Mutating a nanobody against dynein light chain

The target, dynein light chain from a teleost fish: MAETAESKKEEADYKRLHSFPLIRHTDMPEEMRVETMELCVTACEKFATNNESAAKMIKESMDKKFGSSWHVVIGEGFGFEVTHEVKNLLYMFFGGSLAVCVWKCS

The starting nanobody: EVQLVESGGGLVQPGRSLTLSCAASGSIFSLHPAGWYRQAPGKQRELVAAIFLRSKNYADSVKGRFTISRDNAKNSIYLQMNSLRPEDTALYYCARFNYFALEPDYWGQGTQVTVSS

In silico complex, binder last:
Amino acid sequence: MAETAESKKEEADYKRLHSFPLIRHTDMPEEMRVETMELCVTACEKFATNNESAAKMIKESMDKKFGSSWHVVIGEGFGFEVTHEVKNLLYMFFGGSLAVCVWKCS
Amino acid sequence: EVQLVESGGGLVQPGRSLTLSCAASGSIFSLHPAGWYRQAPGKQRELVAAIFLRSKNYADSVKGRFTISRDNAKNSIYLQMNSLRPEDTALYYCARFNYFALEPDYWGQGTQVTVSS
């Protein structure tokens, strides 16, 4: 454990950065991933206490924008393994512990 | 290749303001987290401010005095520094972050800010 003022400053810097949405894994092209992340953040903020409503919003918007069929899981403490179309998966954290996984598979 | 170019540093009196700019080439800033670090002589560099999507954050020592912003048309980020103090004296660096690891992957060369009578 670092006890110096400089070491505590570095630790605080890392904690501040983790307030941003954090990508755990994605194969999306860069512009698509930013659009998808913005949508996910917007939906989770709008439906902060209703993950099913947030997931529905994300899925519907992704279907309209990028074609069917998108799938969305939102929660904490889950594992997943899915088959997905190449360049159509994003797995991110929001708010420290909320996981959002979005993928396309027809 | 990605290049980050800072400007706007200088010598200013305490209590005055200064605006730093960072222009990027070879990368689109709005697609990545970005921010400003500073390093005083003999000290570790510290993250002053960062911006990604709609979110901004600041070191406690600068909250209320510094503001980070982004201009996508100019592919640039800015740091507005108000109510400058001698302890803000440092070499200020622009950085782009790797959002998989949330750590800088490209740095500018730095611009010096000196706050002194």

The site centres on a hydrophobic patch formed by target Leu17, Phe20, Pro21, Leu22, Ile23 and Met37. Around it lie charged target residues, including Lys9, Arg16, Glu30, Glu31, Arg33, Glu38 and Glu45. The nanobody meets this surface with all three CDR loops and part of its framework.

Residues are numbered sequentially along each chain, without an antibody numbering scheme. Every mutation is in the binder, and each design is built from and compared with the best so far, called the working design. All structures and effects are computed, and none has been confirmed by experiment.

1. Do F52L, Y99F and F100G make this nanobody a better binder? No, a far worse one is predicted. In the starting binder, CDR2 Phe52 rests on target Phe20 and Met37. In CDR3, Tyr99 and Phe100 cover target Ile23, and the tyrosine hydrogen-bonds to target Arg33. Removing two rings and a hydroxyl plausibly strips this core, but the variant has no reliable pose to inspect.

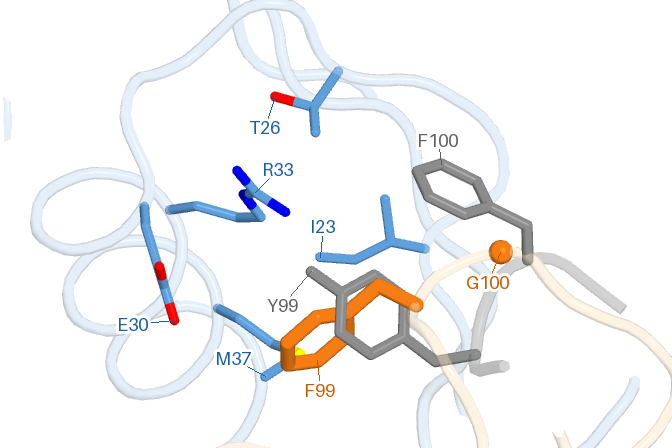
Y99F and F100G near target Ile23, Thr26 and Arg33, with old side chains gray, new ones orange and target residues blue. Only one of the repeated predictions is pictured each time, with dashes for its possible hydrogen bonds; only those that persist from model to model count as bonds in the text.

2. What is the predicted binding outcome of F52M with R54F? A large reduction. CDR2 gives up both the ring that lies against target Phe20 and the arginine that pairs with target Glu45. Either loss could matter, and the model cannot place the variant with confidence.

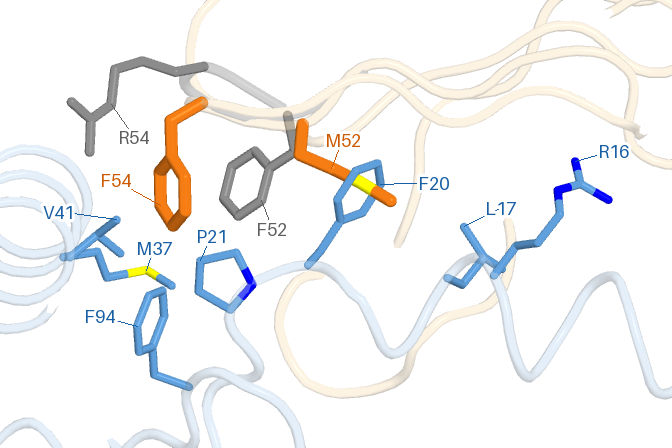
R54F and F52M, laid onto the working design's pose, near target Phe20, Met37 and Val41.

3. Which better describes the A59Y, L102F variant: a stronger binder than the working design, or a weaker one? Neither; its predicted binding is equivalent. CDR2 Tyr59 leans on target Arg16, while CDR3 Phe102 keeps target Leu17 and Leu22 and trades target His18 for Tyr14. The larger side chains seem to fit without adding anything.

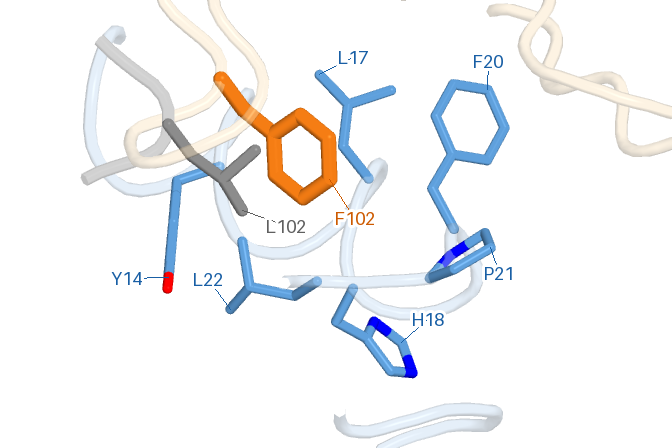
L102F among target Tyr14, Leu17, His18 and Leu22.

4. True or false: F52L with Y99F strengthens binding. False; predicted binding gets weaker. No dependable pose emerges, so the cost could lie in the ring lost beside target Phe20 or the hydroxyl lost beside target Arg33. The drop is smaller than in design 1, which differs only by F100G, suggesting that glycine does further harm there.

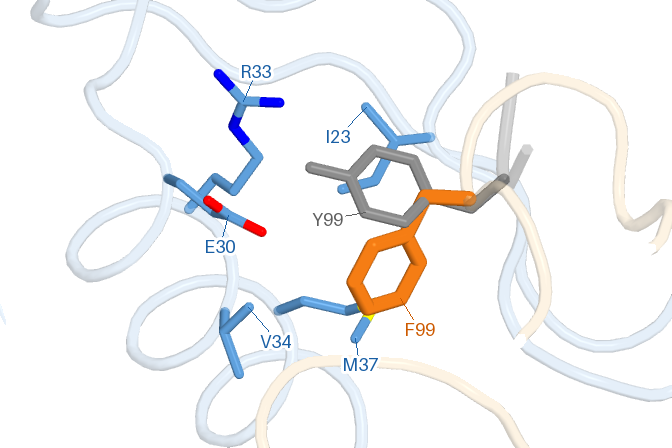
Y99F near target Ile23, Arg33 and Met37.

5. Do I51V and A59E make a better binder? No, the prediction is about the same. In CDR2, position 51 only grazes target Phe20 with either side chain. Binder Glu59 forms a salt bridge with target Lys9, but a charge pair at the rim may gain little over contact with water.

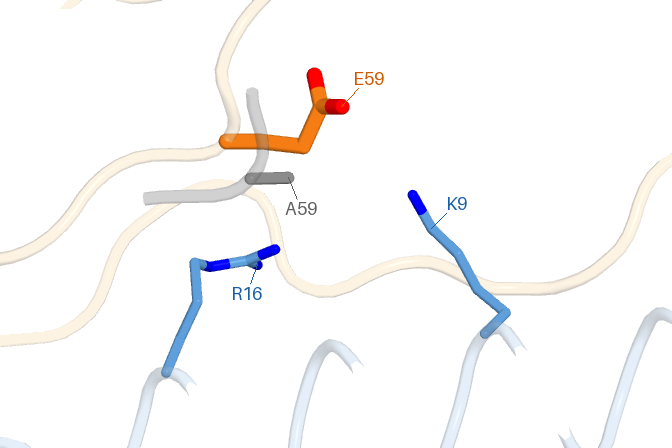
A59E with target Lys9 and Arg16.

6. What is the binding outcome of S55N with F100Y? No meaningful shift is predicted. CDR2 Asn55 touches target Phe20 as serine does, and CDR3 Tyr100 holds target Ile23 while letting go of target Thr26. Both swaps preserve the side chain's general character, which may explain the tolerance.

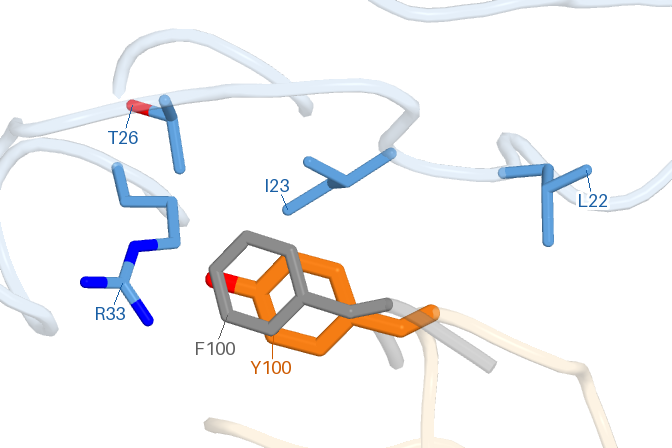
F100Y near target Leu22, Ile23 and Thr26.

7. Is the N57L, A59E variant a stronger or a weaker binder? Neither; it is modelled as equivalent. CDR2 Asn57 hydrogen-bonds to target Arg16, whereas leucine packs against target Arg16, Leu17 and Phe20. Binder Glu59 again pairs with target Lys9, but binder Arg54 loses its bridge to target Glu45. The gains and losses may cancel.

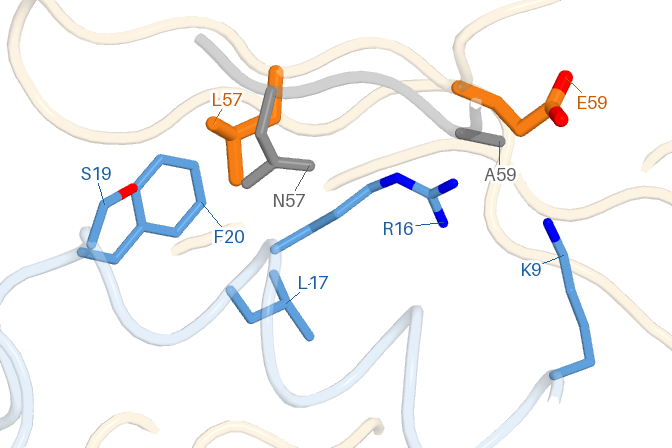
N57L and A59E near target Lys9, Arg16, Leu17 and Phe20.

8. True or false: F52R, Y99V and F100V together strengthen binding. False; predicted binding is far weaker. The aromatic rings facing target Phe20, Ile23 and Met37 give way to a charge and two short branched side chains. These probably cover a hydrophobic patch poorly, though the pose is too uncertain to show it.

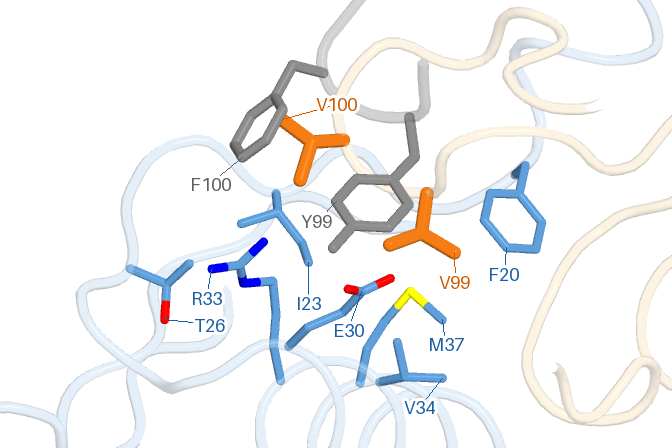
Y99V and F100V near target Ile23, Thr26 and Arg33.

9. Do L53I and Y58V improve the binder? No, predicted binding is no different. CDR2 Ile53 keeps target Glu38 and also reaches target Pro21 and Met37. Meanwhile binder position 58 loses its backbone hydrogen bond to target Arg16, and binder His32 its bond to target Glu30, perhaps offsetting the added packing.

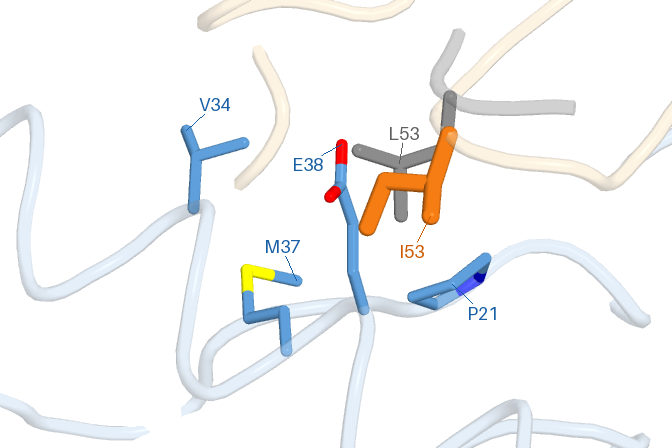
L53I near target Pro21, Met37 and Glu38.

10. What does I51V alone do to binding? It brings no meaningful predicted shift. Both isoleucine and valine sit at the very edge of contact with target Phe20, so trimming one carbon changes little. The starting sequence remains the working design.

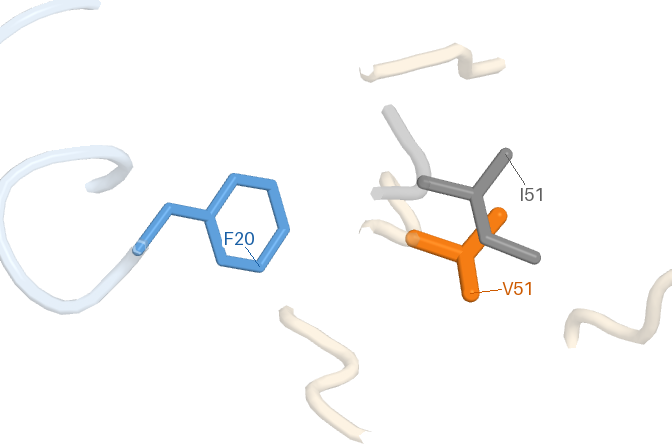
I51V beside target Phe20.

11. Which better describes the F52Y, S55F variant: stronger or weaker? It is a stronger predicted binder, and becomes the working design. Binder Tyr52 keeps a ring on target Phe20 and Met37. Where binder Ser55 meets only target Phe20, Phe55 also reaches target Pro21, Val41 and Phe94. This wider hydrophobic cover is a plausible cause, although neither mutation is tested alone.

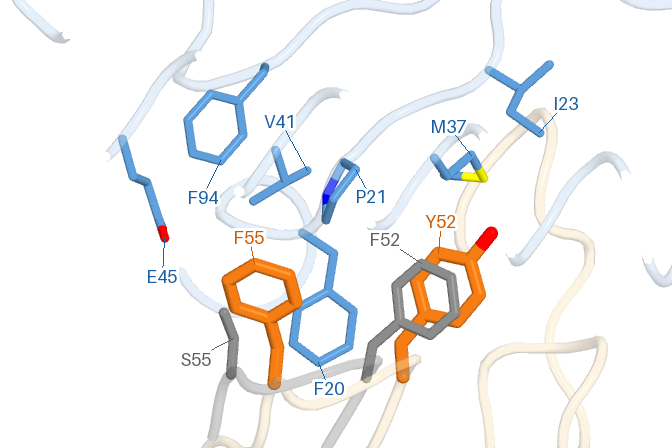
F52Y and S55F near target Phe20, Pro21, Met37, Val41 and Phe94.

12. True or false: Y52L with F55R strengthens binding. False; computed binding weakens. Binder Leu52 touches target Phe20 and Pro21 but misses target Met37. Binder Arg55 leaves the hydrophobic patch to pair with target Glu45, and binder Tyr99 loses hold of target Arg33. The new salt bridge apparently cannot repay these losses.

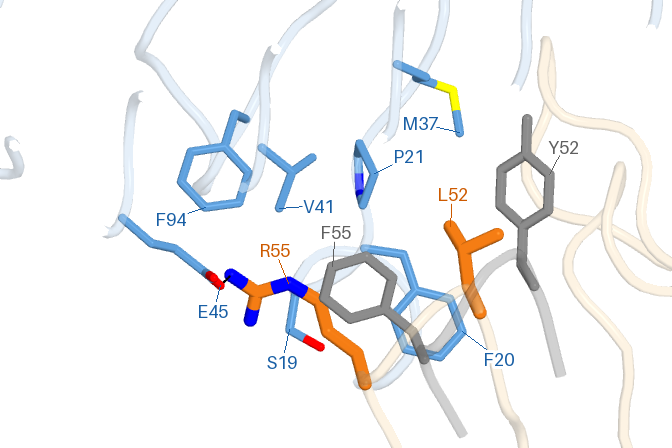
F55R and Y52L near target Phe20, Met37, Val41 and Glu45.

13. Do A50V, Y99F and L102Q make a better binder? No, a worse one is predicted. CDR2 Val50 gains contact with target Leu17, but the polar Gln102 in CDR3 loses it, as does framework Leu47. Binder Phe99 still lies against target Ile23 and Arg33, without the hydrogen bond. Poorer cover of target Leu17 may contribute, but the three effects cannot be separated.

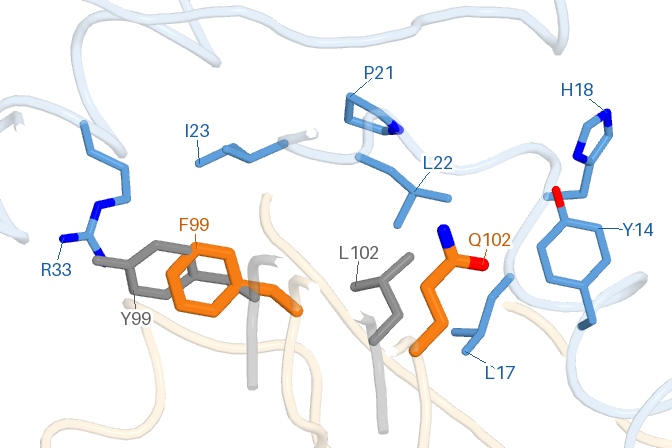
L102Q and Y99F near target Tyr14, Leu17, Leu22, Ile23 and Arg33.

14. What is the binding outcome of S30R? A predicted improvement, which is carried into the working design. CDR1 Ser30 scarcely reaches target Val34, whereas the long, positive arginine forms a salt bridge with target Glu31. Binder Phe100 also picks up target Arg24. The gain belongs to this one mutation, probably because it complements an acidic stretch of helix.

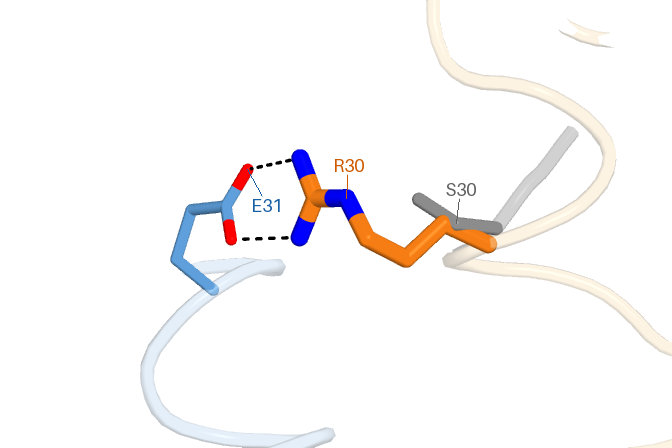
S30R with target Glu31.

15. Is the L31A, Y52L, Y99F variant stronger or weaker than the working design? It is predicted to be weaker. CDR1 Ala31 still touches target Glu30 and Val34 but lacks the backbone hydrogen bond to target Arg33. Binder Leu52 again misses target Met37. Binder Phe99 now reaches that methionine, and binder Arg30 adds a bridge to target Glu38, apparently without making up the difference.

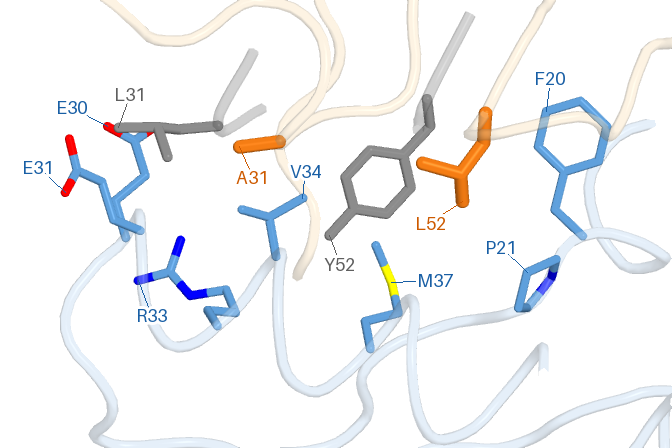
Y52L and L31A near target Phe20, Glu30, Val34 and Met37.

16. True or false: H32Y, R54K and A101D together strengthen binding. True, predicted binding improves, and all three enter the working design. CDR1 His32 by now only brushes target Glu30, whereas tyrosine packs against it and hydrogen-bonds to it. CDR2 Lys54 keeps the bridge to target Glu45 but drops a hydrogen bond to target Thr42. CDR3 Asp101, like alanine, hardly meets target Leu22. The contacts point toward binder Tyr32, but no design isolates it.

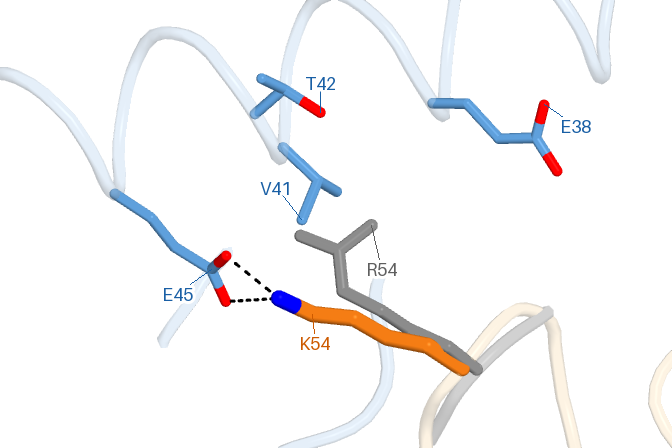
R54K near target Glu38, Thr42 and Glu45.

17. Do Y52I, L53E and Y58N make a better binder? No, a far worse one is predicted. CDR2 loses its ring on target Phe20, Pro21 and Met37, and an acid replaces the leucine beside target Met37 and Glu38. Lost packing and charge repulsion are reasonable guesses, with no trustworthy pose to check them. Binder Tyr58 has only marginal contact with target Arg16 to lose.

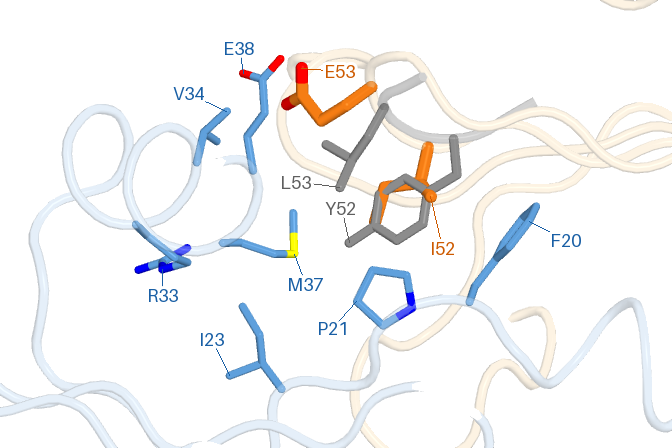
L53E and Y52I near target Phe20, Pro21, Met37 and Glu38.

The best overall is design 16, which carries S30R, H32Y, F52Y, R54K, S55F and A101D. Its interface is modelled with confidence, and its predicted binding is far better than that of the starting nanobody.

Its sequence: EVQLVESGGGLVQPGRSLTLSCAASGSIFRLYPAGWYRQAPGKQRELVAAIYLKFKNYADSVKGRFTISRDNAKNSIYLQMNSLRPEDTALYYCARFNYFDLEPDYWGQGTQVTVSS

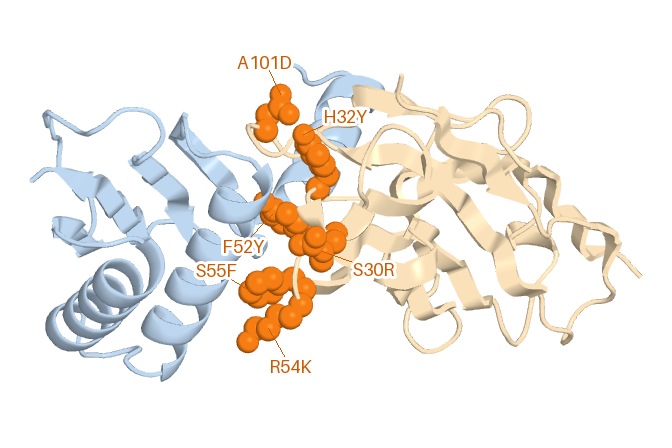
The whole final complex, with the target pale blue, the binder pale orange and side chains that differ from the start as orange spheres.

The predictions favor a binder that covers this target's hydrophobic centre with aromatic rings. In CDR2, that means Phe or Tyr at 52 against target Phe20 and Met37, and Phe at 55 extending to target Val41 and Phe94. In CDR3, it means Tyr at 99 and Phe or Tyr at 100 over target Ile23, with Leu or Phe at 102 on target Leu17 and Leu22.

Around that centre, they favor partners for the target's acidic helix: binder Arg30 for target Glu31, binder Tyr32 for target Glu30, and Lys or Arg at binder position 54 for target Glu45. Binder positions 51, 57 and 59 tolerate the changes tried, and a new salt bridge to target Lys9 brings no evident gain.

The predictions disfavor designs that remove the ring at binder position 52, replace Tyr99, shrink 100, or put Glu at 53, Arg at 55 or Gln at 102. Each of these appears only alongside other mutations, so its individual cost remains an inference.